# A nanobody against the ribonuclease VapC

The surface that this nanobody covers on ribonuclease VapC from Thermodesulfobacteriota comprises the C-terminal stretch of the chain, the N-terminal methionine, a helix and neighbouring loops. It presents exposed backbone together with nonpolar and charged side chains.

Target sequence: MNVLIDTSAWIDFFRNTDGAAGDLVADLIRLDRAYLTGPVMAELLHGVRSKREATQLHSVFATIPVLEISQKDWIATGNTLHTLRKKGLTIPLTDVLIASVAIANNMPILTLDKHFRHLSAECIQIP

Starting nanobody: QVQLVESGGGLVQAGDSLRLSCAASGRTLSLLVMAWFRQAPGKEREFVAAIYTVDDKTYYADSVRGRFTISKDNAKNTVNLRMNSLKSEDTAIYYCAATNRYYSPKHRLRIDYQYWGQGTQVTVSS

Backbone model:
């Protein structure tokens, strides 16, 4: 099982020693099952709290494969955002893009962000 | 939505072997744990075996350890239970179960399974 890991689960991994999502992230890294996207990388770098955390983050980026984002993924994102707006739902473009990439790659998402419950991508749940 | 369908149940003699299969369909990409449970007449449903889909680690109830083997076929999206050295006390309805919720392997007996099959009868005569 290959898993696309969202920003919120990466944050749990870095910052919460007893976090269930972070524990699964650690297992997925050890098993070569963890995947990144560009938007997640950018969000993690934007939110970094210290030079030590930045160093850890660059180490992760050097070893974790990054899924490419195609023109088809961008179009699917735009179409999904249009549909969500008609339902009165405001969901960040980045979350919808991450979901579109996951669907295109037949991967579930690991996330703590409830926005993904409105999206078509399959999600691992943390109780 | 996930649908689970068990097959392979039947009537066998004590000491025989039997193989149960559970076919999963629908939103199966996020399924983390697949398991077998059983319910004998007049008893509560009990855990038999589980497999974690991330690392393929397996867990067994003490009453079946060494006799039963759980395995997963990713190509067919099925979970199998090979039952060897069957005893009359193995007579039960066997249920397939699955969840997309993460539970650490140390809490495997406390998993709240979201999806259940209809069950398949196994009867072991002496």

Every structure and effect described here is a computed prediction, and none comes from measurement. Numbering is sequential along each chain and follows no antibody scheme. All mutations are in the binder's complementarity-determining regions (CDRs), and each variant is compared with the parent sequence, the best design up to that point.

## Y102E

Glutamate replaces Y102 of CDR3, which rests against target L24 and I126, hydrogen-bonds to D27 and pairs backbones with Q125. The mutation is predicted to be strongly deleterious, and no reliable binding mode emerges. Glutamate probably covers the nonpolar patch poorly, while bringing negative charge near target D27.

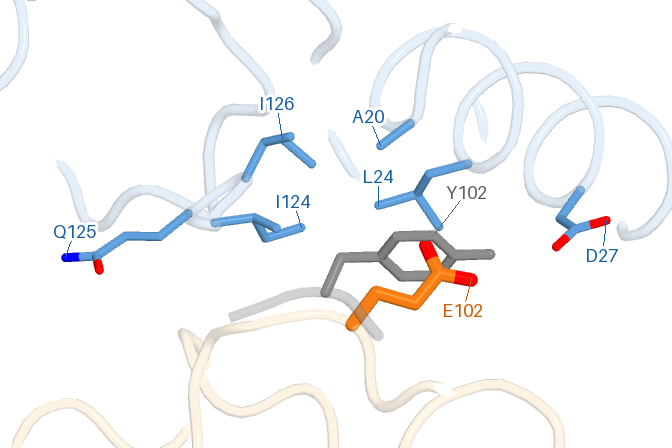
Y102E laid onto the parent pose, with the old side chain gray, the new one orange and target residues, including L24, D27 and I126, blue. In every panel, a dashed line is a polar contact in that particular model; the discussion ignores those that don't recur across predictions.

## T53G

In CDR2, T53 only grazes target M1. Its replacement by glycine is predicted to be beneficial, and the variant becomes the parent sequence. The backbone of G53 hydrogen-bonds to target R33, suggesting that loss of the branched side chain lets the loop settle closer.

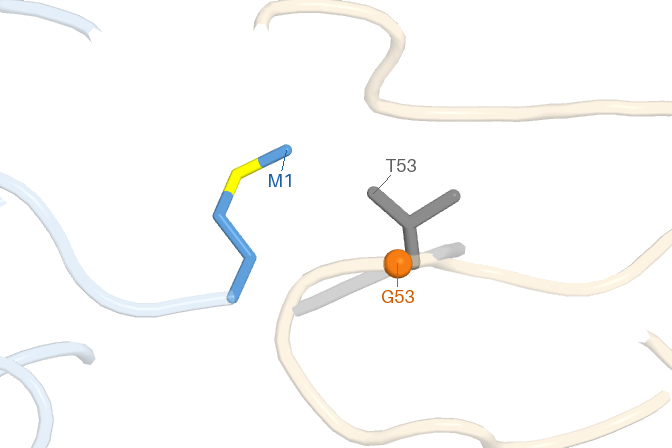
T53G beside target M1.

## N100F

N100 of CDR3 lies against target Q125, and their backbones share a hydrogen bond. Phenylalanine here is predicted to be highly deleterious. The complex becomes uncertain, perhaps because the ring cannot fit where the two chains run so close.

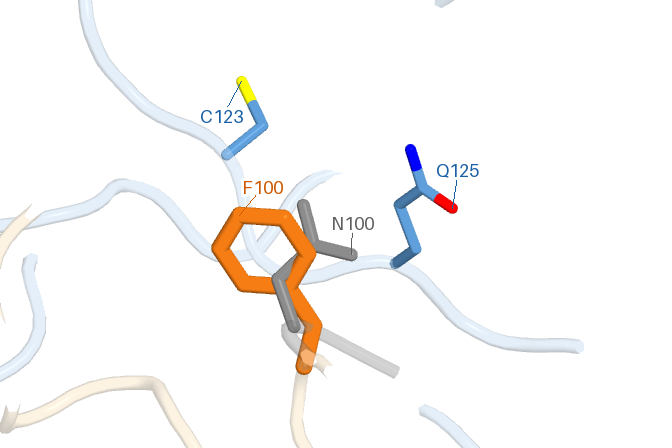
N100F overlaid on the parent pose, with target C123 and Q125.

## L32V and Y103E

This variant shortens L32 of CDR1, which contacts target M1 and I124, and puts glutamate in place of Y103, a CDR3 residue leaning on target P127. The pair is predicted to be beneficial, and both are carried forward.

V32 keeps the leucine's partners, whereas E103 hardly reaches the proline. Elsewhere, binder S30 gains contact with target C123, and binder V54 with target M1 and L24. The nanobody may be seated more snugly, though neither mutation can be credited alone.

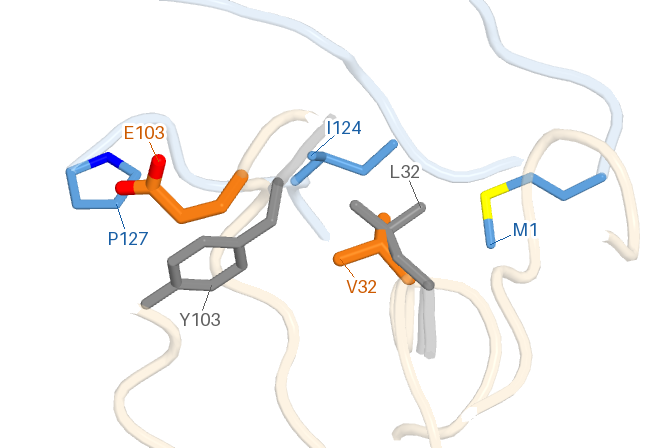
L32V and Y103E with target M1, I124 and P127.

## E103W

The new E103, in marginal contact with target P127, becomes tryptophan. The effect is predicted to be severely deleterious, with no dependable placement of the nanobody. Tyrosine is accommodated here in earlier designs, so the greater bulk of the indole may matter, but the contacts do not settle the cause.

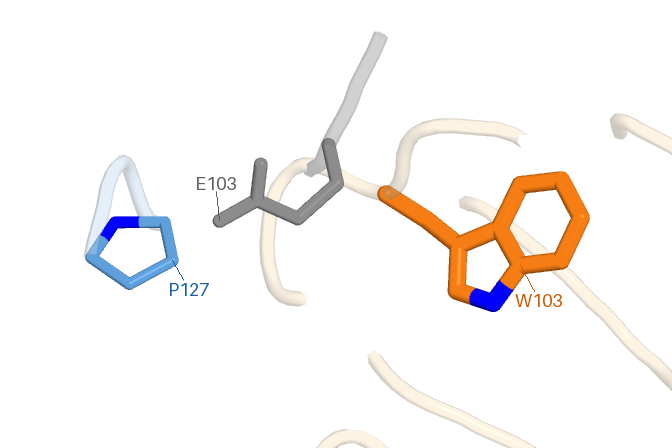
E103W on the parent pose, next to target P127.

## L31F

Binder L31 in CDR1, which just brushes target M1, changes to phenylalanine. This is predicted to be strongly deleterious and leaves the binding mode unresolved. So slight a contact does not explain the loss; the leucine may instead help to shape its own loop.

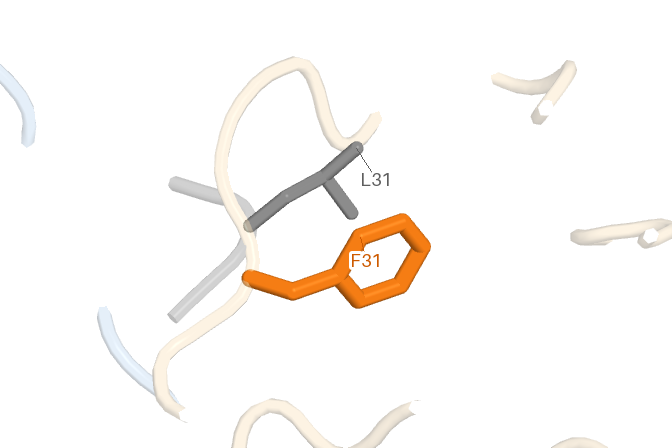
L31F, with no target residue near enough to be drawn.

## L31R and E103G

Arginine replaces binder L31 and glycine replaces E103, residues that only skim target M1 and P127, respectively. Together they are predicted to be highly deleterious, and no convincing complex forms. A charge within CDR1 or added flexibility in CDR3 could be responsible.

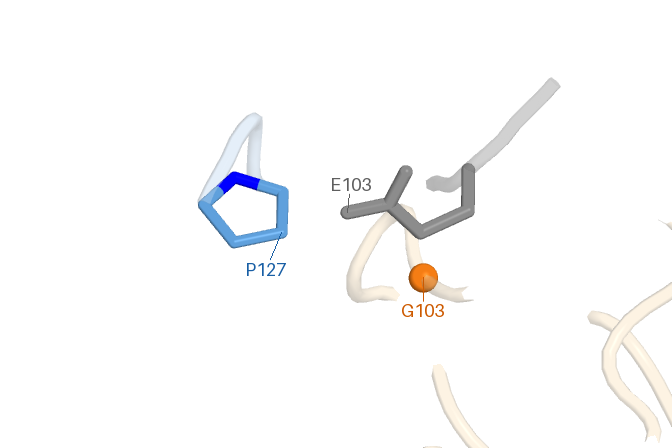
E103G superposed on the parent pose near target P127.

## L29F and D56N

L29 of CDR1 sits against target N106 and E122, and its backbone hydrogen-bonds to the latter. It becomes phenylalanine, while D56 of CDR2, which has no persistent partner, becomes asparagine. The combination is predicted to be strongly deleterious, giving no trustworthy pose. The ring may crowd the target loop, although the lost charge could also contribute.

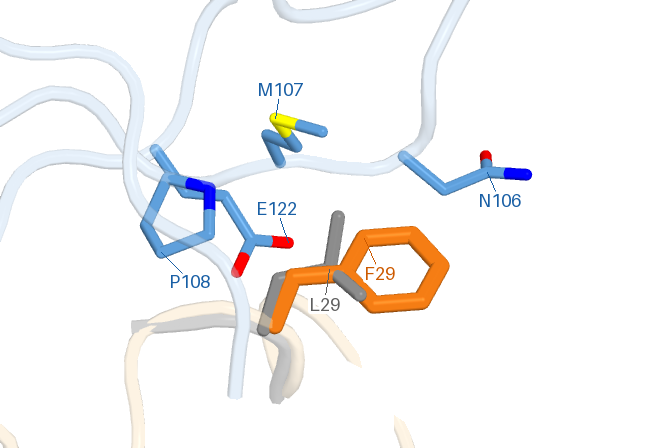
L29F with target N106, M107, P108 and E122.

## R27I and L31M

In CDR1, R27 hydrogen-bonds to the backbone of target S120 and A121 and lies along E122, while binder L31 grazes target M1. Changing them to isoleucine and methionine is predicted to be severely deleterious. The nanobody has no well-defined position, plausibly in part because isoleucine cannot supply arginine's side-chain hydrogen bonds.

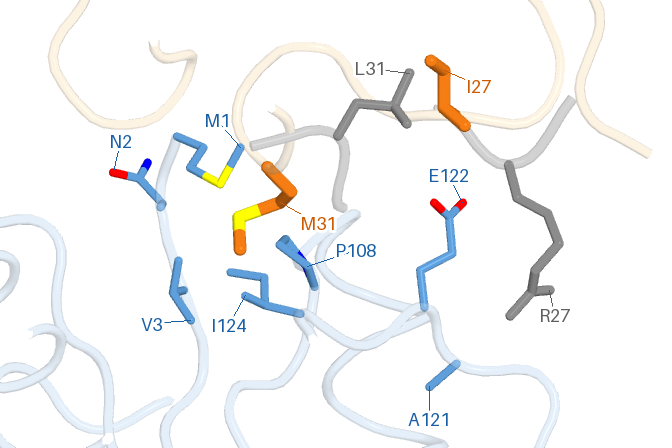
R27I and L31M on the parent pose, with target residues including M1, A121 and E122.

## S104K

S104 of CDR3, which makes no lasting contact with the target, becomes lysine. This mutation is predicted to be beneficial and joins the parent sequence.

K104 forms a salt bridge with target D23, lies against A20 and D23, and hydrogen-bonds to the backbone of D18. Lysine apparently has both the length to reach the helix and the charge to complement its acidic surface.

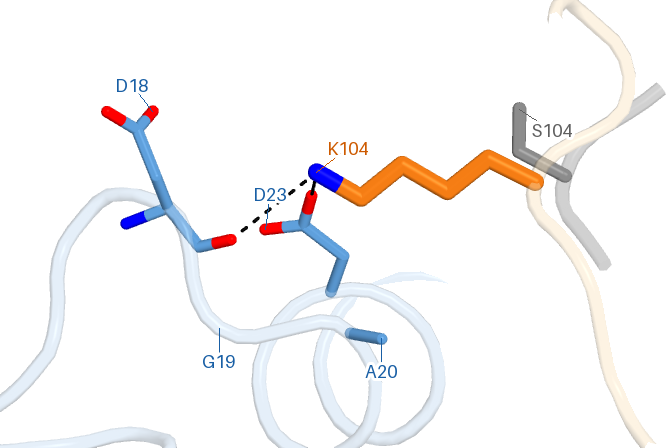
S104K with target D18, G19, A20 and D23.

## N100K

Lysine takes the place of binder N100, which hydrogen-bonds to the backbone of target C123 and pairs its own backbone with that of Q125. The change is predicted to be strongly deleterious, with no clear docking arrangement. As with phenylalanine, a larger side chain probably fits badly where a compact amide can engage the target's main chain.

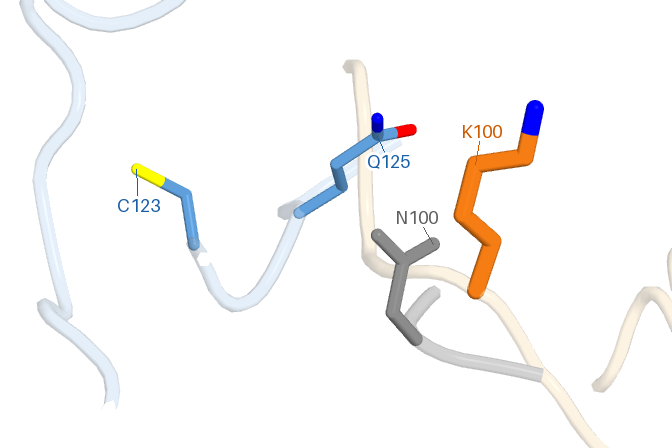
N100K overlaid on the parent pose beside target C123 and Q125.

## Y102D

Binder Y102 still covers target L24 and I126 and pairs backbones with Q125. Aspartate at this position is predicted to be highly deleterious, and the pose is no longer reliable. The parent now lacks the hydrogen bond to target D27, so the two acidic substitutions point to nonpolar coverage as the tyrosine's likelier contribution.

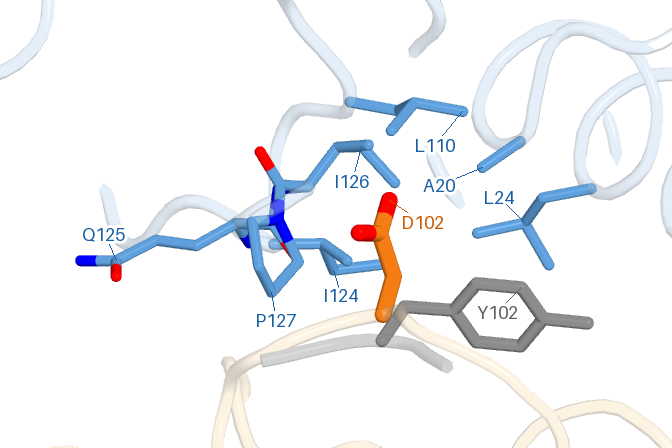
Y102D on the parent pose, with target residues including L24, Q125 and I126.

## R27A

Alanine truncates binder R27, the hydrogen-bond donor to the backbone of target S120 and A121. The variant is predicted to be deleterious. A27 still touches target E122, but the hydrogen bonds are gone, which probably accounts for the cost.

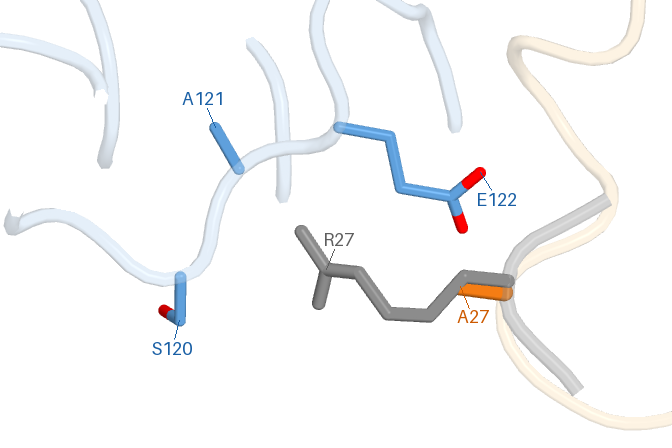
R27A with target S120, A121 and E122.

## R27T

The same arginine, spanning target S120 to E122, becomes threonine. This mutation is predicted to be strongly deleterious and yields no credible complex. Lost hydrogen bonds cannot be the whole reason, since alanine loses them at less cost. Threonine and isoleucine both branch at the β-carbon, which may also disturb CDR1.

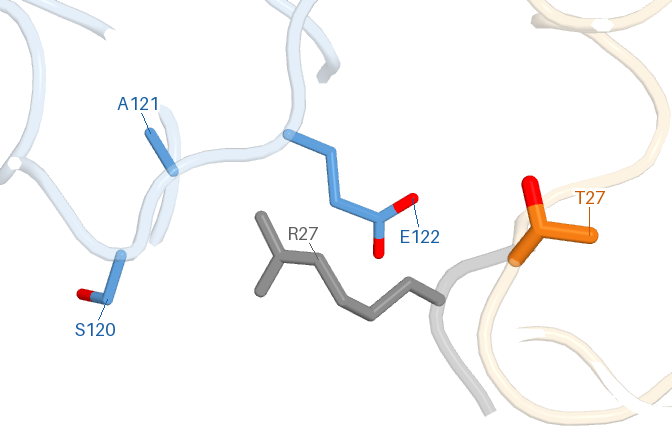
R27T laid onto the parent pose near target S120, A121 and E122.

## L29I and G53D

Isoleucine replaces binder L29, now against target N106, P108 and E122, and aspartate replaces G53, now paired with the backbone of target M1. The double mutation is predicted to be deleterious.

I29 retains the leucine's contacts and adds target M107. D53 touches target M1 without the backbone hydrogen bond, and binder V54 loses its contact with that methionine. The losses suggest that a side chain at position 53 displaces CDR2, though the two effects are not separated.

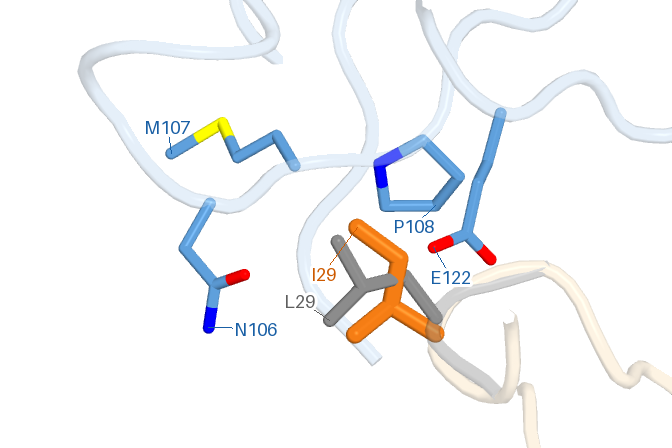
L29I with target N106, M107, P108 and E122.

## S30R

S30 of CDR1 hydrogen-bonds to target E122 through both side chain and backbone, and also touches C123. Arginine here is predicted to be severely deleterious, leaving the bound arrangement in doubt. Although its charge complements the glutamate, it is probably too large for a site that suits a small hydroxyl.

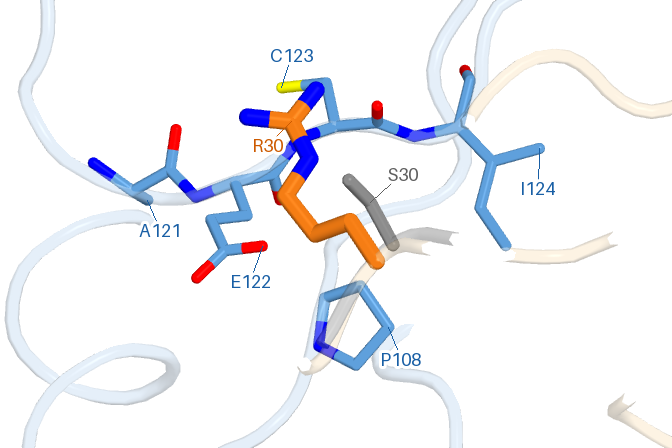
S30R on the parent pose, with target residues including E122 and C123.

## V54G and D55F

In CDR2, V54 nestles against target M1, L24 and L28, and its backbone hydrogen-bonds to R33; binder D55 only brushes target L31 and R33. Replacing them with glycine and phenylalanine is predicted to be strongly deleterious.

F55 spreads over target L24, D27, L28 and L31, but G54 makes only faint contact with target M1 and L31, and binder S30 loses its side-chain hydrogen bond to target E122. The new aromatic contacts apparently cannot offset these losses.

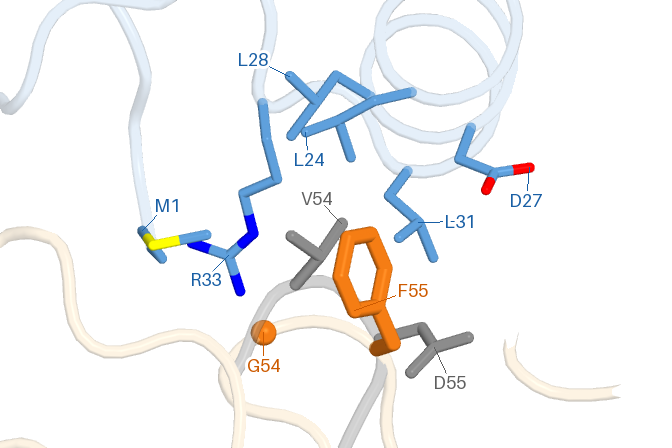
V54G and D55F with target M1, L24, D27, L28, L31 and R33.

## The design with L32V, T53G, Y103E and S104K

The best design carries these four mutations, which together are predicted to be strongly beneficial relative to the start. Its interface is modelled with confidence and includes a salt bridge between binder D56 and target R33.

Final nanobody: QVQLVESGGGLVQAGDSLRLSCAASGRTLSLVVMAWFRQAPGKEREFVAAIYGVDDKTYYADSVRGRFTISKDNAKNTVNLRMNSLKSEDTAIYYCAATNRYEKPKHRLRIDYQYWGQGTQVTVSS

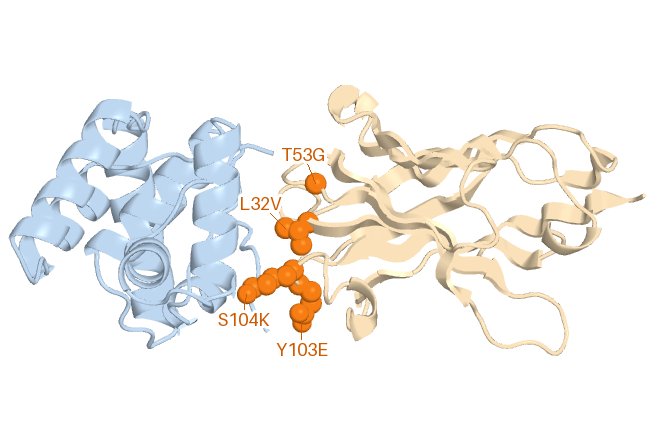
The final complex, with the target pale blue, the binder pale orange and side chains that differ from the start as orange spheres.

## What this surface asks of a binder

Along the target's C-terminal stretch, the predictions favor closely fitted hydrogen bonding: binder R27 to the backbone of target S120 and A121, a small hydroxyl at binder position 30 for target E122, and a compact amide at position 100 beside target C123 and Q125.

For nonpolar contact, they favor aliphatic side chains at binder positions 29, 32 and 54, and tyrosine at 102 over target L24 and I126. Glycine at 53 appears to allow a close backbone approach, and lysine at 104 extends the interface to target D23.

The predictions disfavor acids at binder position 102, large residues at 30 and 100, β-branching at 27 and tryptophan at 103. They also favor keeping binder L31, despite its slight contact, and preserving established interactions over adding hydrophobic contact at their expense.